The target is Mini-ribonuclease 3 from Bacillota: MEVDSKLSNTTALAYIGDAVYELYVREYVMERGGVRVDRINRMAISFVKADAQALAARGLMEDFLTEEELRLLKRARNHTRTSKPRGSTPIDYKLATGLEALVGYLYLSGNKERCDEVIARAIRLIEEGRE

The starting binder is a nanobody (VHH): DVQLVESGGGLVQPGGSLRLSCVASGFSFRFNGVGWVRQAPGKGLEWVSYITMDGIKKYADSVEGRFAISRDNAKNTLYLQMNRLKPEDTAVYYCAKEYGRGKLGENPEEHIAGQGTQVTVSS

Predicted starting complex, target first:
Amino acid sequence: MEVDSKLSNTTALAYIGDAVYELYVREYVMERGGVRVDRINRMAISFVKADAQALAARGLMEDFLTEEELRLLKRARNHTRTSKPRGSTPIDYKLATGLEALVGYLYLSGNKERCDEVIARAIRLIEEGRE
Amino acid sequence: DVQLVESGGGLVQPGGSLRLSCVASGFSFRFNGVGWVRQAPGKGLEWVSYITMDGIKKYADSVEGRFAISRDNAKNTLYLQMNRLKPEDTAVYYCAKEYGRGKLGENPEEHIAGQGTQVTVSS
């Protein structure tokens, strides 16, 4: 199937996973922050920035991911070329891309319930890291 | 407005099983914790079970091992599979949503919005 070839390309997975993760974050912050655009925008940025995503990726890798999910996240992280993203370290950028590739994989493979769980856990890990 | 519509209750003999459902609307289901509370005749509300938005399940001691909570975010539906039912499980069962800062176990009456579904376990 056409989707299967894309599931082996971690750059393509991260491409779609970036959009899926952002959509979920926006739903979450609107649920919590109401309709004040400046507030919900600041909340959303706090979850999508590379260092926040890297924190979530680290927590997910410790205990939550299946063996297959963990291998995919690590593969995407390891294949990510260093660019010069604003406000992040090279390792944070790679970890963030790994998370996005995992999200993209779950979304494109039709595992919507697991996609929801992984993103929900990522959000919780980011919030807990602010304590 | 938050709406929670419970169903699946009924009369069963001890040792029997029931599956409760709760259809939710008016809030982002997948980003809220949800659960079950119950009220036995002449008693206050007692929390039964809770499932977090990231899928962590918790149970009251009195039901652990017999009840299984689950959720289906695509259908905005919460479930409770109740097995090996006992007469003391007789109650009205309510679906509950996390409201603000409260925990279901601390202030269960603040988290319900539906009419509940009656479960009666008797010989």
């Amino acid at each position: 199937m056409e989707v299967d070839s894309k599931l082996s390309n971690t750059t393509a997975l991260a491409y779609i996973g970036d959009a899926v993760y952002e959509l979920y974050v926006r739903e979450y912050v609107m649920e919590r922050g109401g309709v004040r655009v400046d507030r919900i925008n600041r909340m959303a940025i706090s979850f999508v920035k590379a260092d926040a995503q890297a924190l979530a990726a680290r927590g997910l890798m410790e205990d939550f991911l299946t063996e297959e999910e963990l291998r995919l996240l690590k593969r995407a992280r390891n294949h990510t070329r260093t660019s010069k993203p604003r406000g992040s370290t090279p390792i944070d950028y790679k970890l963030a891309t790994g998370l996005e590739a995992l999200v993209g994989y779950l979304y494109l493979s039709g595992n919507k319930e697991r996609c929801d769980e992984v993103i929900a856990r990522a959000i919780r890990l980011i919030e807990e890291g602010r304590e | 407005d938050v709406q929670l519509v419970e169903s699946g209750g009924g009369l069963v003999q001890p040792g029997g099983s029931l599956r409760l459902s709760c259809v939710a609307s008016g809030f982002s289901f997948r980003f809220n914790g949800v659960g079950w509370v119950r009220q036995a005749p002449g008693k206050g509300l007692e929390w039964v079970s809770y499932i977090t938005m990231d899928g962590i399940k918790k149970y009251a001691d009195s039901v652990e091992g017999r009840f299984a909570i689950s959720r289906d975010n695509a259908k905005n539906t919460l479930y409770l599979q109740m097995n090996r039912l006992k007469p003391e499980d007789t109650a009205v069962y309510y679906c509950a949503k996390e409201y603000g800062r409260g925990k279901l176990g601390e202030n269960p009456e603040e988290h319900i919005a539906g009419q509940g579904t009656q479960v009666t376990v008797s010989s």

All structures and outcomes below come from computation, and none has been checked by experiment. Residues are numbered sequentially along each chain, without an antibody numbering scheme.

The site is a mostly helical surface. Target Tyr24, Tyr28 and Ala120 offer nonpolar packing, surrounded by the acids Glu27, Glu31, Glu113, Asp116 and Glu117 and the bases Arg32, Arg121 and Arg124. The binder meets them with its first two hypervariable loops, around positions 28 to 32 and 53 to 54, and with framework residue Asn73. Each mutant is compared with the baseline, the best design so far, which is initially the starting nanobody.

## Mutant 1: Arg30 to Met

Binder Arg30 forms salt bridges with target Glu27 and Asp116, and both rests against and hydrogen bonds to Tyr24. Changing it to Met is predicted to weaken binding.

Met30 lies against target Tyr24 and Asp116 without the polar bonds, and binder Ser28 loses its hold on target Glu27. A greasy chain probably cannot replace a positive charge between these acids.

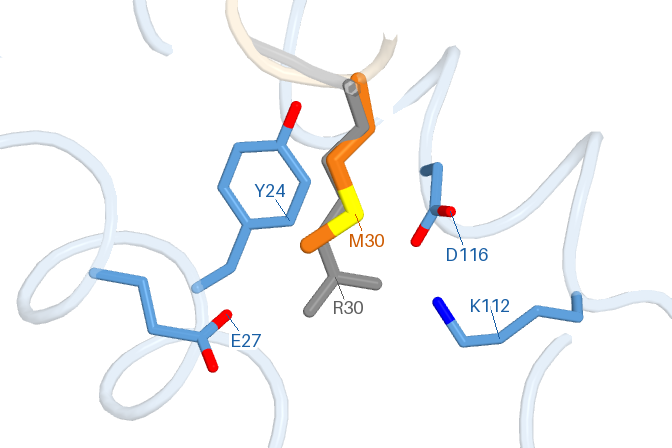
Arg30 to Met, with the old side chain gray, the new one orange, and target Tyr24, Glu27, Lys112 and Asp116 blue. These views use one predicted model apiece and draw its polar contacts as dashes; the text counts only contacts that most of the models share.

## Mutant 2: Ser28 to Thr

Binder Ser28, here changed to Thr, sits against target Glu27 and Glu31, with a hydrogen bond to the former and a backbone hydrogen bond to the latter. The mutant is predicted to bind far more weakly.

No reliable bound structure emerges. The extra methyl group may be awkward in this close fit, but there are no contacts to confirm it.

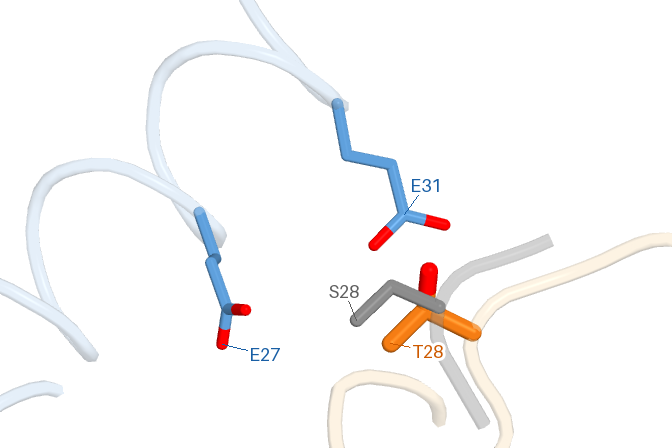
Ser28 to Thr beside target Glu27 and Glu31.

## Mutant 3: Ile56 to Thr

Binder Ile56 has no consistent contact with the target. Replacing it with Thr is predicted to be harmless, though no improvement.

Thr56 also finds no partner, so the position probably lies outside the interface. The baseline keeps Ile.

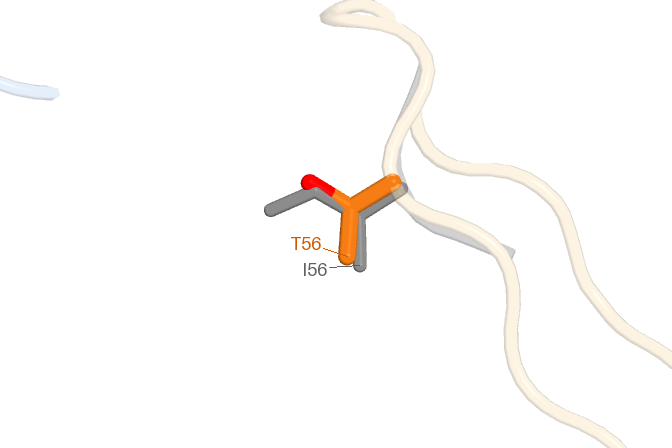
Ile56 to Thr, with no target residue near enough to draw.

## Mutant 4: Arg30 to Gly

Gly removes the binder Arg30 side chain that reaches target Tyr24, Glu27 and Asp116. This is expected to reduce affinity sharply.

The binder can no longer be placed with confidence. Gly gives up the packing that Met retained as well as the charge, and may loosen the loop, which could explain the heavier penalty.

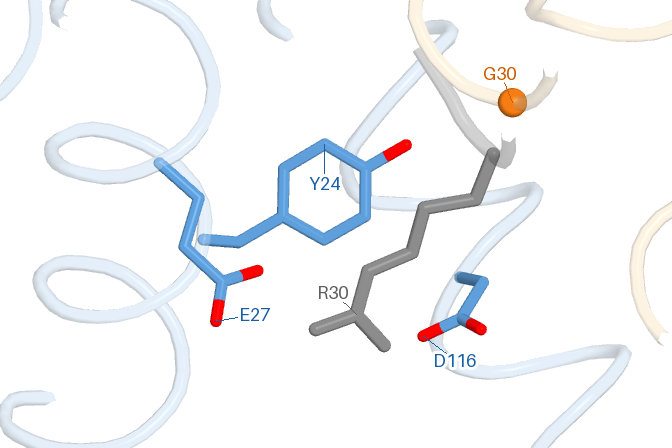
Arg30 to Gly near target Tyr24, Glu27 and Asp116.

## Mutant 5: Ser28 to Thr and Asp54 to Glu

Binder Ser28, which contacts target Glu27 and Glu31, becomes Thr. Binder Asp54, which lies against target Ala120, Arg121 and Arg124 and pairs with the charge of Arg121, becomes Glu. Predicted affinity is essentially unchanged, and neither change is kept.

Thr28 hydrogen bonds only to target Glu31, while Glu54 keeps the salt bridge and also reaches Phe64. Binder Arg30 loses its contacts with target Tyr24 and Asp116. Since Thr28 alone is so costly, the longer acid appears to compensate, although Glu54 is not tested alone.

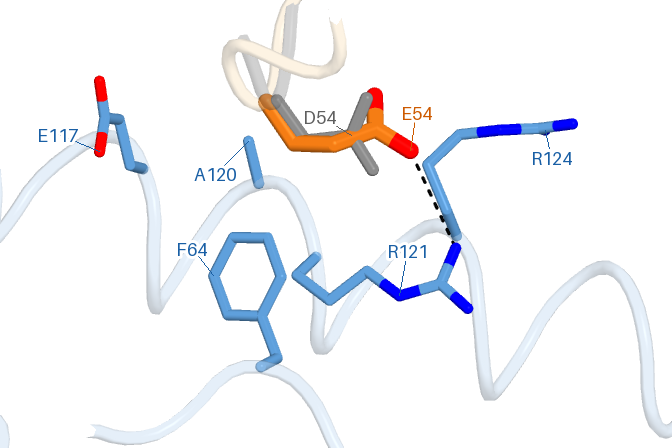
Asp54 to Glu among target Phe64, Glu117, Ala120, Arg121 and Arg124.

## Mutant 6: Asn32 to Asp

Binder Asn32 hydrogen bonds to target Glu31. The change to Asp, similar in shape but negative, is predicted to be harmful.

Asp32 turns to a salt bridge with target Arg32, while the hydrogen bonds from binder Ser28 to target Glu27 and from binder Arg30 to target Tyr24 disappear. The new pairing probably does not repay swapping a hydrogen bond donor for a like charge beside Glu31.

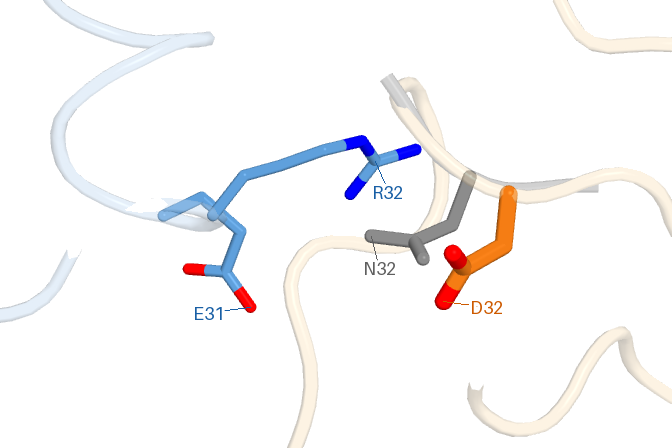
Asn32 to Asp with target Glu31 and Arg32.

## Mutant 7: Asp54 to Leu

Leu replaces binder Asp54, the acid lying against target Ala120, Arg121 and Arg124. Binding is predicted to weaken greatly.

The complex has no dependable arrangement. A likely cause is that Leu cannot form the salt bridge and puts a nonpolar group among charged arginines.

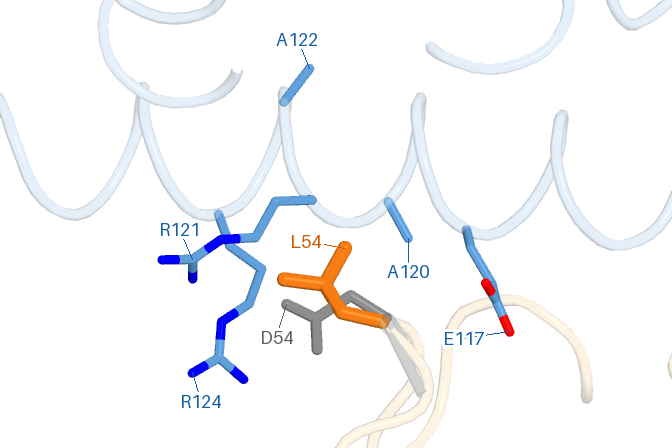
Asp54 to Leu, laid onto the baseline pose, near target Glu117, Ala120, Arg121 and Arg124.

## Mutant 8: Gly55 to Asp

Binder Gly55 only grazes target Glu117. With Asp here, the nanobody is predicted to bind much more weakly.

Its placement becomes uncertain. The new acid may repel Glu117, or the loop may need a backbone shape that Gly adopts most easily.

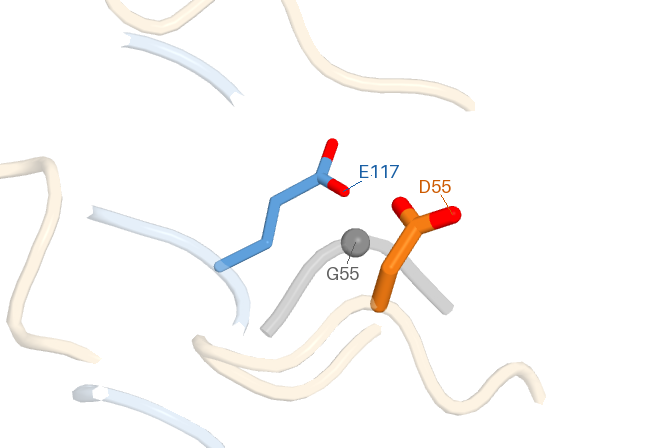
Gly55 to Asp next to target Glu117.

## Mutant 9: Phe31 to Val

Binder Phe31 nestles among target Tyr24, Glu27, Tyr28 and Ile123, with a backbone hydrogen bond to Arg32. Shrinking it to Val is expected to enhance affinity, and this mutant becomes the baseline.

Val31 trades target Ile123 for Glu31 and keeps the other contacts. Binder Asn32 and Asn73 gain packing against target Glu31 and Glu113, respectively, and binder Arg30 now bonds to target Tyr24 through the backbone. Although binder Ser28 loses some packing, the compact side chain may let the binder settle better overall.

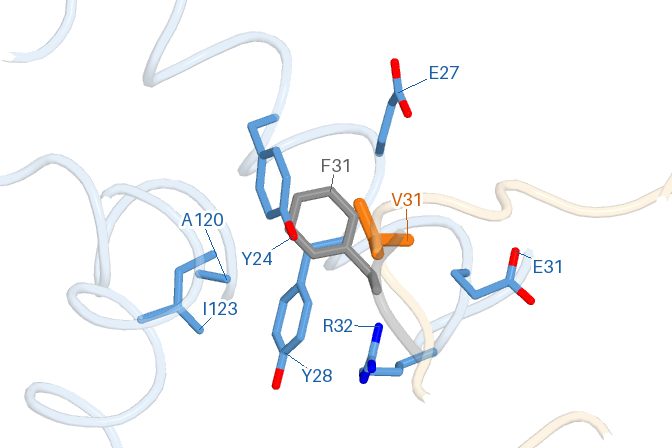
Phe31 to Val among target Tyr24, Glu27, Tyr28, Glu31, Arg32 and Ile123.

## Mutant 10: Asn32 to Leu and Met53 to Leu

Binder Asn32 touches and hydrogen bonds to target Glu31, and binder Met53 covers target Tyr28, Ala120 and Ile123. Changing both to Leu is predicted to weaken binding.

Leu32 only brushes target Glu31 and Arg32, Leu53 retains just Tyr28, and binder Asn73 loses target Glu113. The missing amide, the shorter reach at 53, or both could be responsible.

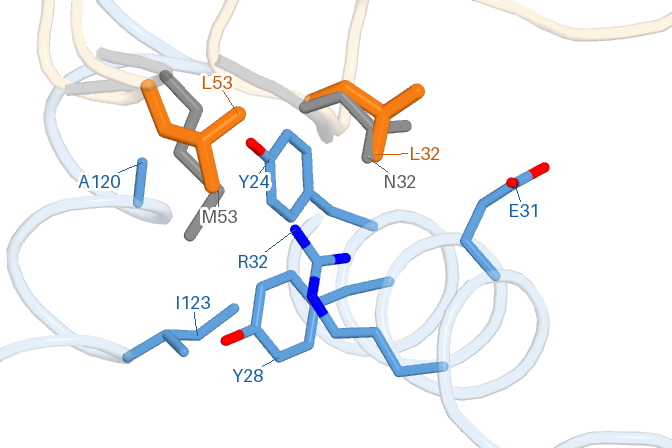
Asn32 to Leu and Met53 to Leu near target Tyr28, Glu31, Arg32, Ala120 and Ile123.

## Mutant 11: Asn32 to Tyr and Arg101 to Lys

Binder Asn32, the partner of target Glu31, becomes Tyr, and binder Arg101, in faint contact with target Arg124 and Glu127, becomes Lys. Together they are expected to reduce affinity severely.

No trustworthy complex results, and this mutant alone cannot separate the changes.

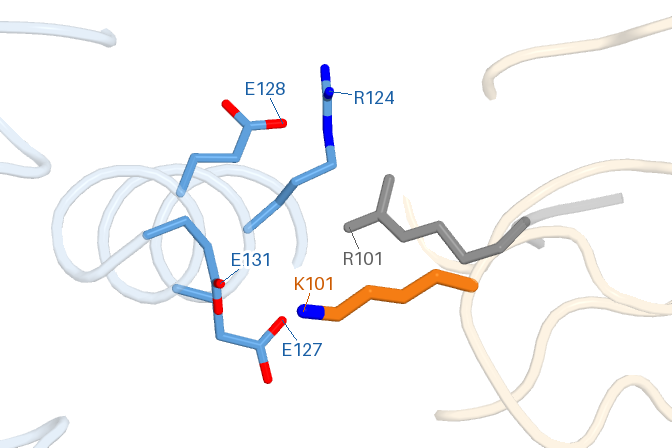
Arg101 to Lys, laid onto the baseline pose, near target Arg124, Glu127, Glu128 and Glu131.

## Mutant 12: Asn32 to Tyr

Binder Asn32, hydrogen bonded to target Glu31, now becomes Tyr on its own. The change is predicted to be very harmful.

Again the binding mode is unresolved, plausibly because the ring is too large for the space the amide occupies. Tyr32 is enough to account for the previous result, leaving the effect of Lys101 unknown.

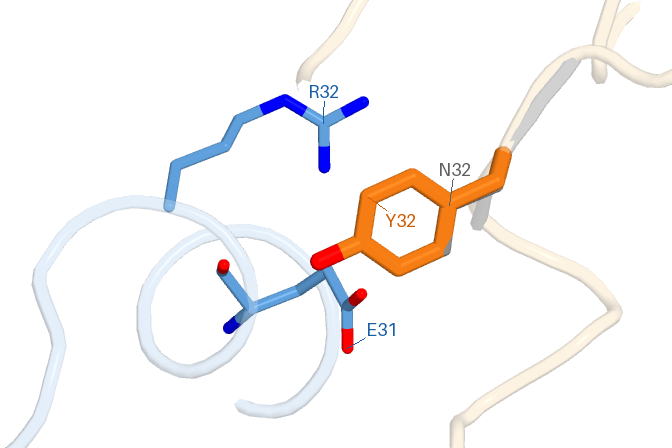
Asn32 to Tyr, laid onto the baseline pose, beside target Glu31 and Arg32.

## Mutant 13: Asp54 to Asn and Tyr99 to Phe

Binder Asp54, which in this baseline forms salt bridges with target Arg121 and Arg124, becomes Asn. Binder Tyr99, without a lasting target contact, becomes Phe. The mutant is predicted to bind far more weakly.

There is no clear docked position to inspect. Losing the charge at 54 is the likelier cause, in line with the Leu result, but a contribution from Phe99 cannot be excluded.

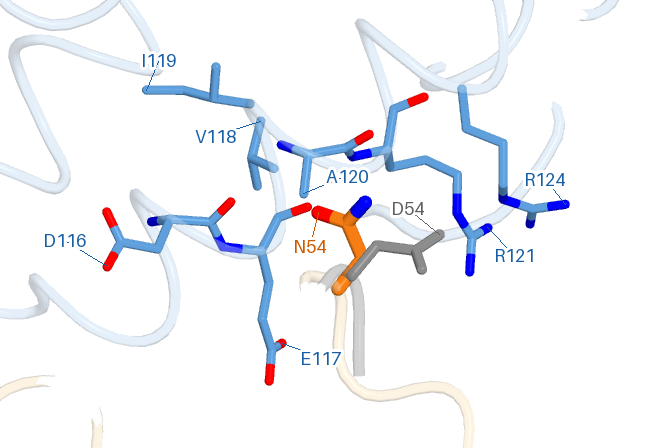
Asp54 to Asn, laid onto the baseline pose, near target Glu117, Ala120, Arg121 and Arg124.

## Mutant 14: Thr52 to Glu and His111 to Asn

Neither binder Thr52 nor binder His111 touches the target consistently. Changing them to Glu and Asn, respectively, is predicted to strengthen binding, and both join Val31 in the baseline.

Glu52 forms a salt bridge with target Arg124, while Asn111 has no steady partner. Another acid facing the basic patch is a plausible explanation, though neither change is tested alone.

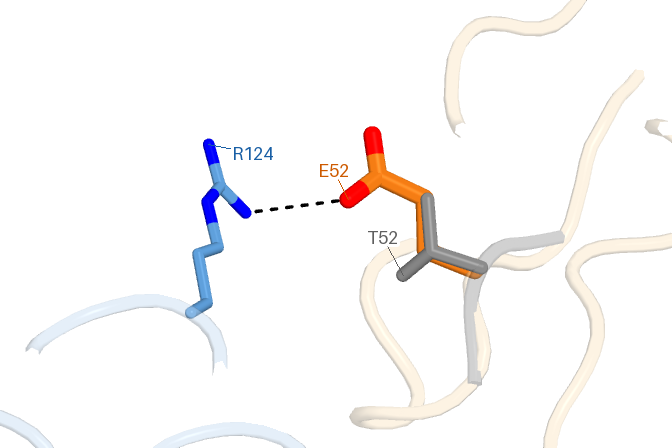
Thr52 to Glu with target Arg124.

## Mutant 15: Val31 to Phe

Binder Val31, resting against target Tyr24, Glu27, Tyr28 and Glu31, reverts to Phe. A large drop in affinity is predicted.

The ring regains target Ile123, but binder Glu52 loses its salt bridge, Arg30 its backbone hydrogen bond and Asn32 its packing. Bulk at 31 seems to shift the binder enough to disturb the neighboring loop as well.

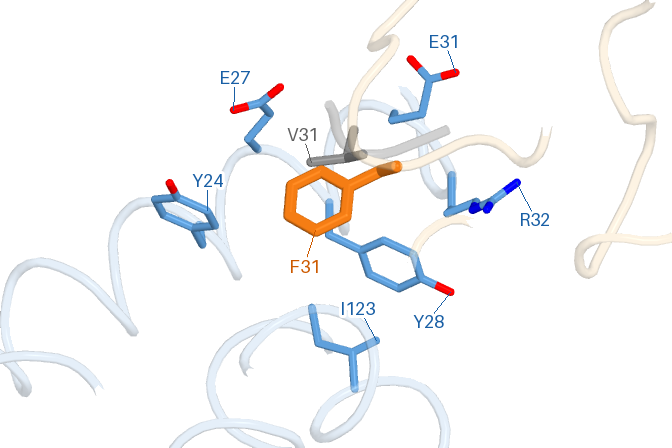
Val31 to Phe among target Tyr24, Glu27, Tyr28, Glu31, Arg32 and Ile123.

## Mutant 16: Ser28 to Gly and Val31 to Lys

Gly replaces binder Ser28, hydrogen bonded to target Glu27 and Glu31, and Lys replaces binder Val31 against target Tyr24 and Tyr28. The pair is predicted to weaken binding drastically.

No convincing bound arrangement remains. A long, charged Lys may fit poorly against the tyrosines, and Gly removes a hydroxyl, but their shares are unknown.

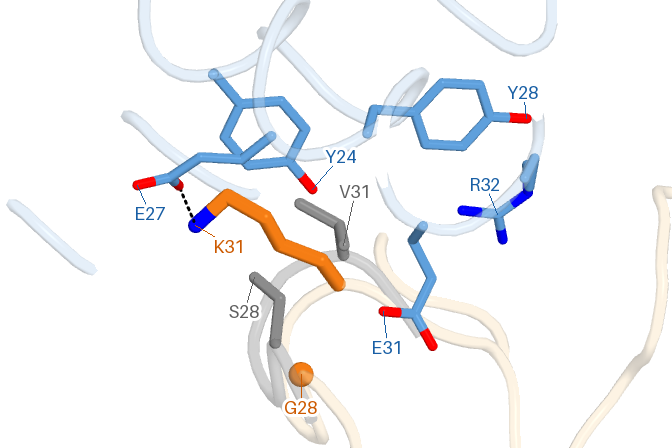
Ser28 to Gly and Val31 to Lys near target Tyr24, Glu27, Tyr28, Glu31 and Arg32.

## Mutant 17: Phe27 to Tyr

Binder Phe27 makes only glancing contact with target Glu31. Adding a hydroxyl to make Tyr is expected to reduce affinity.

Tyr27 stays just as peripheral. Elsewhere, binder Asn32 gains a hydrogen bond to target Arg32, while binder Glu52 loses its salt bridge to target Arg124. Local contacts do not explain the result, so the effect may be indirect.

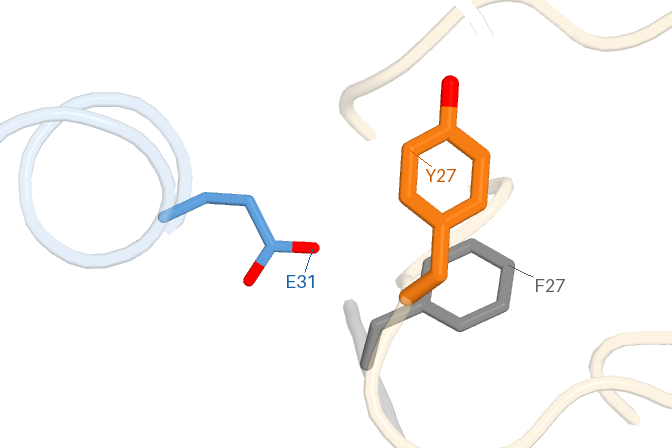
Phe27 to Tyr near target Glu31.

## Mutant 18: Arg30 to Lys

Binder Arg30 lies on target Tyr24 and bridges Glu27 and Asp116. With Lys, also positive, the nanobody is predicted to bind more weakly.

Lys30 keeps target Tyr24 and Asp116 but loses Glu27. The broad guanidinium group of Arg can probably span these acids in a way that a compact amine cannot.

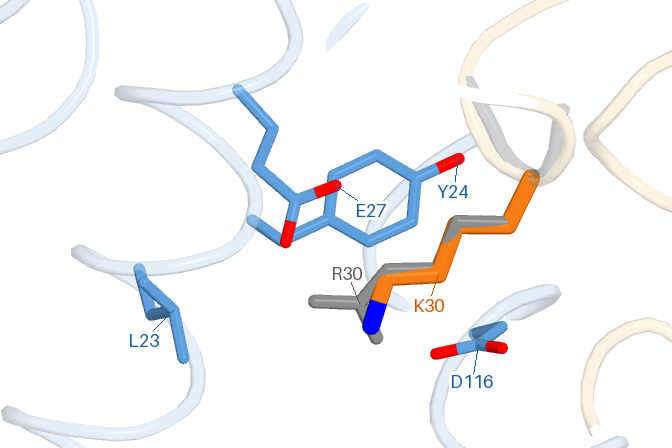
Arg30 to Lys with target Leu23, Tyr24, Glu27 and Asp116.

## The resulting design

The best design is mutant 14, carrying Phe31 to Val, Thr52 to Glu and His111 to Asn: DVQLVESGGGLVQPGGSLRLSCVASGFSFRVNGVGWVRQAPGKGLEWVSYIEMDGIKKYADSVEGRFAISRDNAKNTLYLQMNRLKPEDTAVYYCAKEYGRGKLGENPEENIAGQGTQVTVSS

It is predicted to bind far more tightly than the starting nanobody, with moderate confidence in the modelled interface.

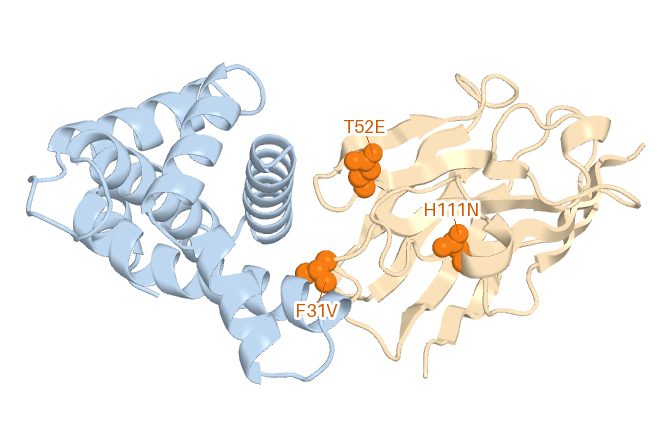
The final complex, with the target pale blue, the binder pale orange and the side chains that differ from the start as orange spheres.

## What this target wants from a binder

In the binder's first loop, the predictions favor Arg at 30 to span target Glu27 and Asp116, and a compact nonpolar residue, Val, at 31 against target Tyr24 and Tyr28. Small, neutral hydrogen bonding residues, Ser at 28 and Asn at 32, suit target Glu27 and Glu31.

In the second loop, they favor negative charge facing target Arg121 and Arg124, with an acid at 54 and probably Glu at 52. Between them, binder Met53 covers target Tyr28 and Ala120, though its role is not isolated. Binder Asn73 also contacts target Glu113 and Asp116, and binder Lys97 pairs with target Glu31 in the final design, but neither position is varied.

The predictions argue against replacing Arg30, even with Lys, placing aromatic bulk at 31 or 32, and removing the charge at 54. They also disfavor Tyr at 27 and acids at 32 or 55, which sit beside the target's own acids. A new contact appears worthwhile only when the surrounding ones survive it.